The target is chitinase domain-containing protein 1, isoform X1, from soybean, possibly just one domain of it: MLTILSRSMLATTSDYKPKLFFVDIFLLRKFFSLMTYDFSNPHNPGPNAPMKWIQIVLQLLLGTSANRTQSLAPKILLGIDFYGNDFSLSREKVESADAGGGAIIGRDYLALLEKHRPELQWDKNSGEHFFFYTDNKDIRHAVFYPSSKSISLRSEEARSRGCGISIWEIGQGLDYFFYLL

The starting binder is a nanobody, numbered sequentially along its chain rather than by an antibody scheme: QVQLVESGGGVVQPGRSLRLSCAASGSTYPIQRMGWYRQAPGKQRELVASINVYIGYTNYADSVKGRFTISRDNSKNTMYLQMNSLKPEDTAVYYCYAIAGSANPALAGETYKYWGQGTQVTVSS

Co-folded model of the target and the binder:
Amino acid sequence: MLTILSRSMLATTSDYKPKLFFVDIFLLRKFFSLMTYDFSNPHNPGPNAPMKWIQIVLQLLLGTSANRTQSLAPKILLGIDFYGNDFSLSREKVESADAGGGAIIGRDYLALLEKHRPELQWDKNSGEHFFFYTDNKDIRHAVFYPSSKSISLRSEEARSRGCGISIWEIGQGLDYFFYLL
Amino acid sequence: QVQLVESGGGVVQPGRSLRLSCAASGSTYPIQRMGWYRQAPGKQRELVASINVYIGYTNYADSVKGRFTISRDNSKNTMYLQMNSLKPEDTAVYYCYAIAGSANPALAGETYKYWGQGTQVTVSS
């Protein structure tokens, strides 16, 4: 049984909401926004929404049944993140969660690009751009942020499956992202 | 349901090398990190080395830095530990491990740890 969870419009605070949220959405809503982001965390830095993970989620929901695809896919919105993460790279931590990095928005990302002028890298495994930089304390960072290529890949994946998209969160991206939708 | 199969353990003399392999299979969940723990007789299991699957970032225990090298072949879903300049204190059972995410997006960010069966490395003269 594949479980669908949606909290794109309701998960707007720094406070973590209980897992019971998905049951309420499933029972009361006509559309299901997939939370296909936040895959990585400070203890395991990496992409926000690896393409393989997205494909697995969609395959589990829609399967090979044409009947399920036609009836369910139009109700599914693939979540696309308009934010990134700046992870500090350190040893596995046993007690501190605050040293591993945090979410960044478009202005933070542009500031990092300007300050460090890093080499952008494309990760074929995840379908995301990222880069490394070293901060003033000699700590290395890995930054993942949406790009035109990554957004286009996710939008096309949704289109090819007959699904819509949802954005988390629309004010956190770069202005040109809207022309990609 | 990640399944991990180790190989490459054995008995060697001090100063020699061994290469451990860990093949991952059967997973429907994306692996985020792989690595090695070891457990010597009468001691707690300790991290030896790890590698992040996506960015290639590696960590090493201080006791093995400069002697051991972890690497991964994404095309074969296999991780390696090259152990050079082995010492008697490296004698232990070596366990491969993997950290995988959930296929359920409601559980995004949650991770699950999987272990191999272990392979014995013995360094003695």

The nanobody's CDR1 lies against target F39 and the loop that follows. CDR2 reaches a hydrophobic patch formed by target L89, F130, F132 and F144, while CDR3 covers the helix bearing W53 and the neighbouring loop around D38. All structures and binding outcomes here are computed predictions, not measurements.

## Design 1: I55R + A103Y

Binder I55, in CDR2, sits in the hydrophobic patch, and A103, in CDR3, skims the target's W53 helix. The thing to know about this pair is that it greatly weakens the predicted interaction. No reliable complex emerges. A charge among phenylalanines or a bulky ring against the helix could each be responsible.

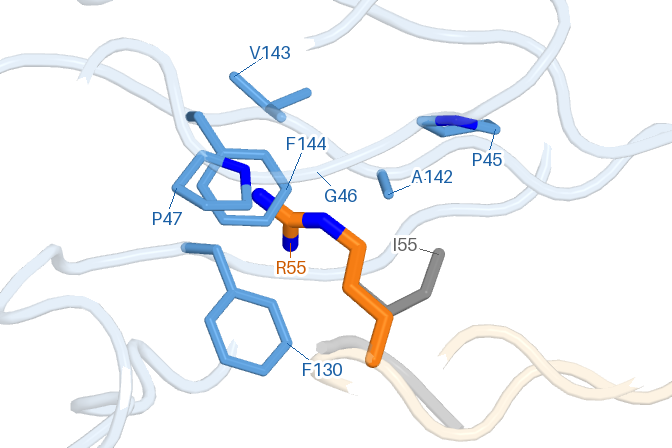
I55R laid onto the earlier pose, with the old side chain gray, the new one orange, and target residues including F130 and F144 blue. Dashes in these pictures mark polar contacts in a single prediction; only those that persist from model to model count as bonds in the text.

## Design 2: A103P

Binder A103 only brushes target W53, I56, V57 and L60. Given proline here, the variant is expected to bind about as well as the starting design, which stays in place. The ring rests against target L60, while binder Q32 loses its packing with target N44.

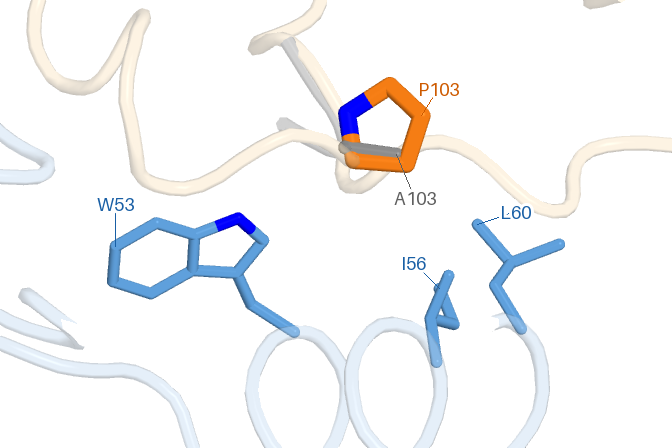
A103P beside target W53, I56 and L60.

## Design 3: N52H + G101T

In CDR2, N52 hydrogen-bonds to the target's P45 backbone; in CDR3, G101 grazes target F39. Relative to the working design, these substitutions make a poorer predicted binder. Histidine touches P45 without the hydrogen bond, and threonine meets F39, but binder P105 and A108 lose contact with target W53 and D38, respectively. Either larger residue might disturb the fit.

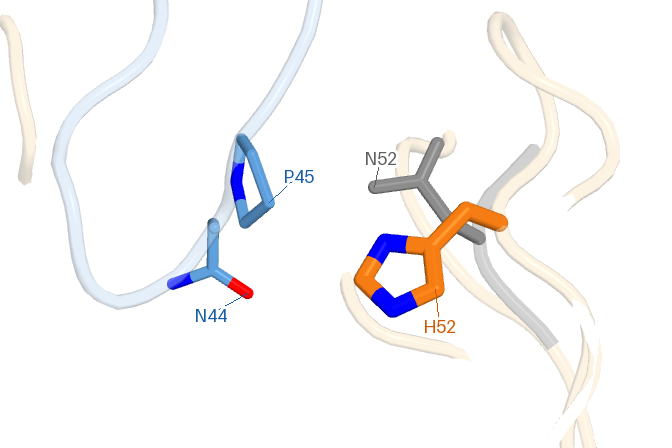
N52H beside target N44 and P45.

## Design 4: I55N

Binder I55 nestles among target L89, F130, F132 and F144. Upon substitution with asparagine, the complex is predicted to form far less readily, and no dependable placement is found. The residues are similar in size, so the likely problem is polarity: an amide gives up water here and finds little to bond with.

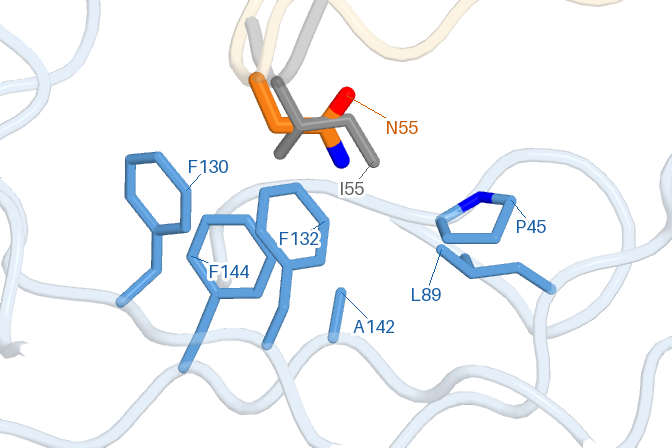
I55N amid target L89, F130, F132 and F144.

## Design 5: A103P + A108R

Proline again replaces A103 by the helix, while A108, also in CDR3, lies against target D38 and W53. In this model, the pair appears to improve binding, and it becomes the working design. Arginine forms a salt bridge with target D38, hydrogen-bonds to the Y37 backbone, and lies along M35 and W53. Since A103P alone is neutral, the gain probably comes from arginine, whose long stem and charged tip suit this mixed surface.

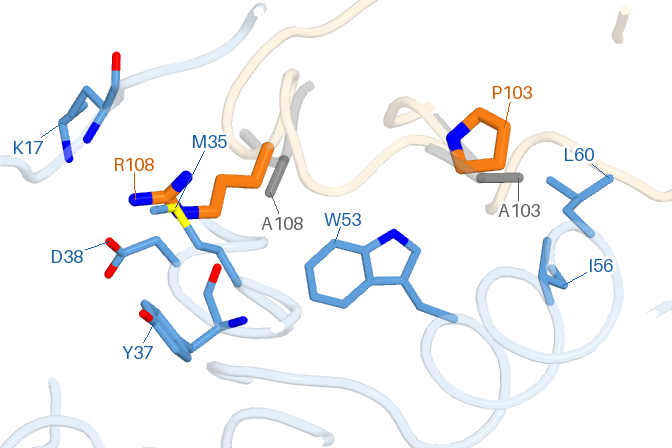
A108R + A103P with target M35, Y37, D38, W53 and L60.

## Design 6: P103G

Binder P103 leans on target L60. With glycine in its place, predicted binding deteriorates relative to the working design. Glycine makes only glancing contact with the helix. Alanine did little more, yet matched proline, so the cost may lie in a more flexible CDR3.

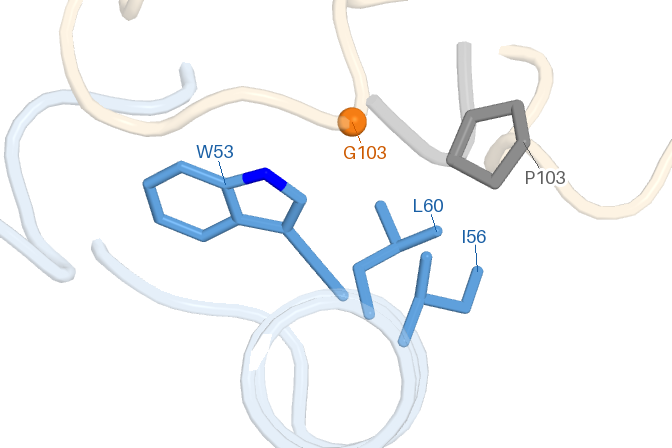
P103G near target W53, I56 and L60.

## Design 7: Y54D + I55L

In CDR2, Y54 contacts target F39, P47, P50 and S126, and I55 occupies the hydrophobic patch. The main point about this pair is that it weakens the modelled interaction. The binder shifts, with leucine still among the phenylalanines and aspartate close to target D123. Charge repulsion and the missing ring are plausible causes, but leucine's share cannot be separated.

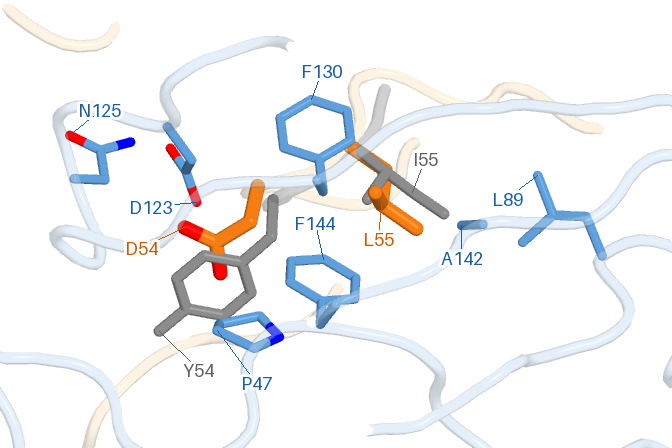
Y54D + I55L with target P47, D123, F130 and F144.

## Design 8: R108I

Binder R108 pairs with target D38, bonds to the Y37 backbone, and touches M35 and W53. Given isoleucine, the variant is expected to fall far short of the working design. Contact with M35 and W53 survives, but both polar links go, as does binder G109's hydrogen bond to target N41. Hydrophobic contact alone seems insufficient here.

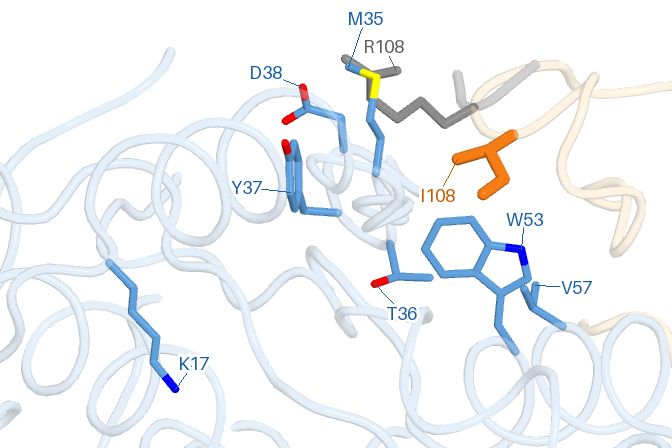
R108I among target M35, Y37, D38 and W53.

## Design 9: N59L

Binder N59, in CDR2, lightly touches target S90, R91 and E92. Relative to the working design, leucine gives an equivalent predicted binder and is not kept. It merely grazes R91, suggesting a peripheral position, and small contact losses at binder I55 and R108 carry no evident cost.

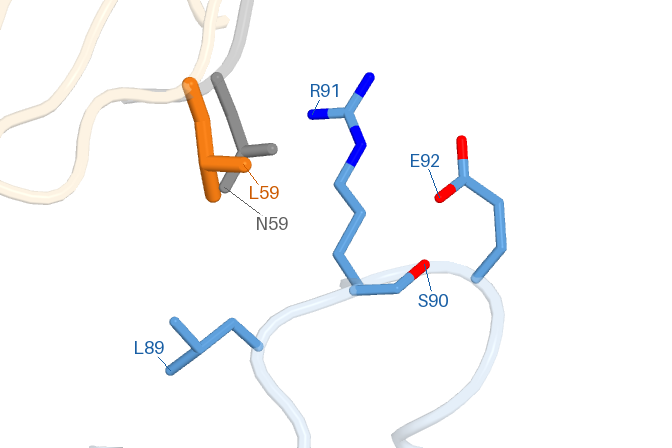
N59L near target S90, R91 and E92.

## Design 10: A106Y + R108K

In CDR3, A106 has no lasting target contact, while R108 holds target D38. Upon these substitutions, the modelled complex forms less readily. Tyrosine reaches target M35 and the S33 backbone. Lysine bonds to the M35 and Y37 backbones but lacks arginine's salt bridge and W53 contact. Positive charge alone may not suffice, though tyrosine could also be at fault.

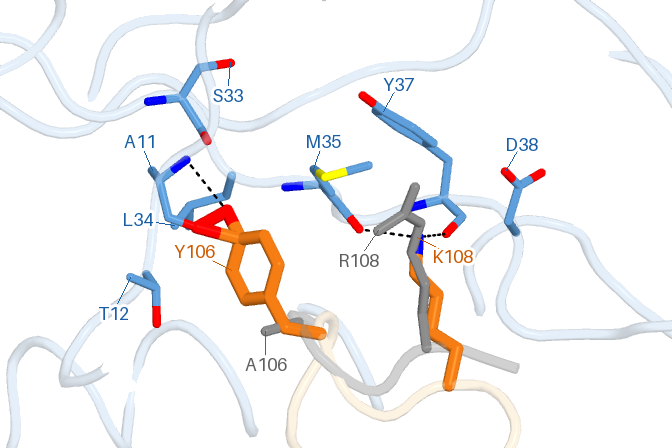
A106Y + R108K with target S33, M35, Y37 and D38.

## Design 11: P30L

Binder P30, in CDR1, rests against target F39 and W53. In this model, leucine appears to leave the nanobody better at binding, and it joins the working design. Leucine keeps only the F39 contact, but neighbouring binder Y29 now settles against target K52, W53 and I56. Removing proline's backbone constraint probably lets the tyrosine reach the helix, outweighing contacts lost by binder Y54 and P103.

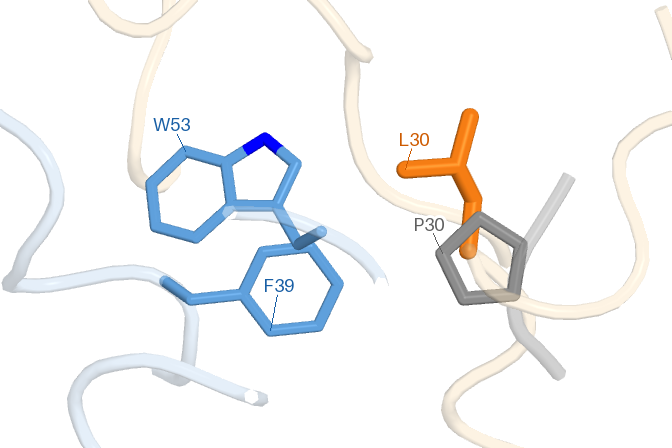
P30L beside target F39 and W53.

## Design 12: A106S + R108I

Binder A106 now touches target A11, and R108 retains its salt bridge to target D38. With serine and isoleucine installed, predicted binding deteriorates sharply. Serine finds no stable partner, isoleucine touches D38 without pairing with its charge, and binder G109 loses its backbone bond to D38. The earlier result for R108I alone suggests that it could account for the drop.

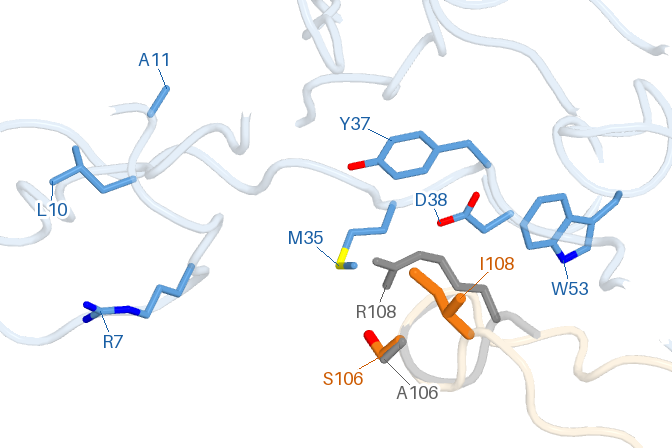
A106S + R108I with target A11, M35, D38 and W53.

## Design 13: I55D + Y57T

Binder I55 fills the hydrophobic patch, while Y57, also in CDR2, lies against target L89 and bonds to its backbone. What matters about this pair is that it weakens the predicted interaction. The binder moves, aspartate retains only target F132, and threonine hardly reaches L89. Lost hydrophobic contact is a likely cause, although the contacts do not explain why I55N was more damaging.

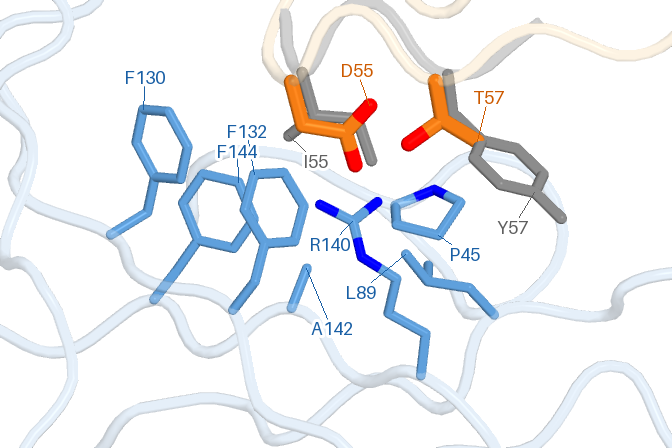
I55D + Y57T with target L89, F130, F132 and F144.

## Design 14: R108P + T111I

Binder R108 spans target M35, Y37, D38 and W53, while T111, further along CDR3, brushes target N41 and N44. Given these substitutions, the variant is expected to fall short of the working design. Proline makes no lasting contact, binder G109 loses its bond to D38, and isoleucine remains marginal. Losing arginine probably matters, but why the drop is smaller than with R108I is unclear.

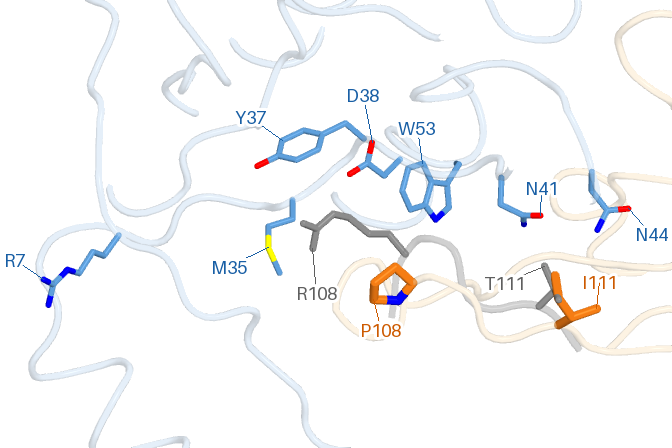
R108P + T111I with target D38, N41, N44 and W53.

## Design 15: T111S

Binder T111 sits just within reach of target N41 and N44. Relative to the working design, serine yields a comparable predicted binder and is not carried forward. It hydrogen-bonds to both asparagines, but such bonds may simply replace ones made with water.

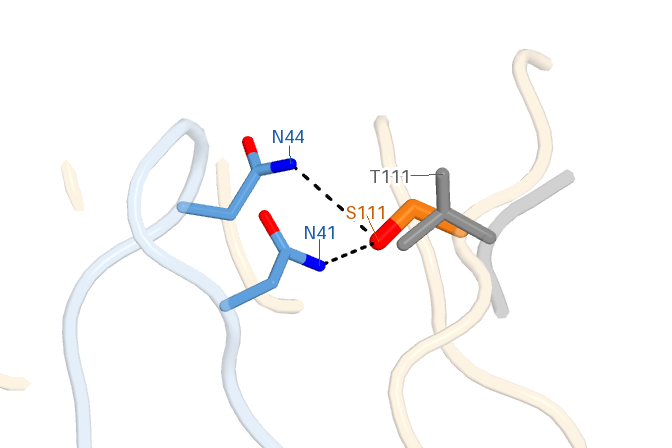
T111S beside target N41 and N44.

## What the target favors

The best design overall is design 11, carrying P30L + A103P + A108R, and it is predicted to bind far better than the start, in a confidently modelled complex: QVQLVESGGGVVQPGRSLRLSCAASGSTYLIQRMGWYRQAPGKQRELVASINVYIGYTNYADSVKGRFTISRDNSKNTMYLQMNSLKPEDTAVYYCYAIAGSPNPALRGETYKYWGQGTQVTVSS

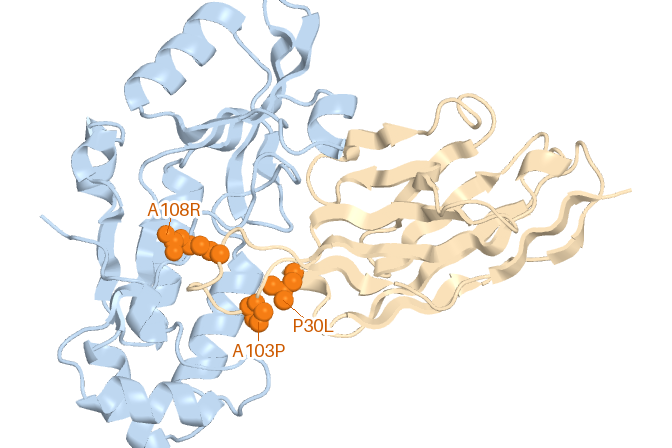
The final complex, with the target pale blue, the binder pale orange, and side chains that differ from the start as orange spheres.

The predictions favor a hydrophobic residue, isoleucine in the best design, at binder position 55 against target L89 and the phenylalanines, and arginine at 108, pairing with target D38 while lying along M35 and W53. They prefer leucine to proline at 30, apparently so that binder Y29 can reach the W53 helix. Position 103 accepts proline or alanine, while 59 and 111 tolerate the single substitutions tried. Binder N52, Y54 and Y57 seem worth keeping, though each was changed only alongside another residue.

The predictions argue against polar or charged residues at 55, glycine at 103 and giving up arginine at 108, especially for isoleucine, and more tentatively against an acid at 54, near target D123.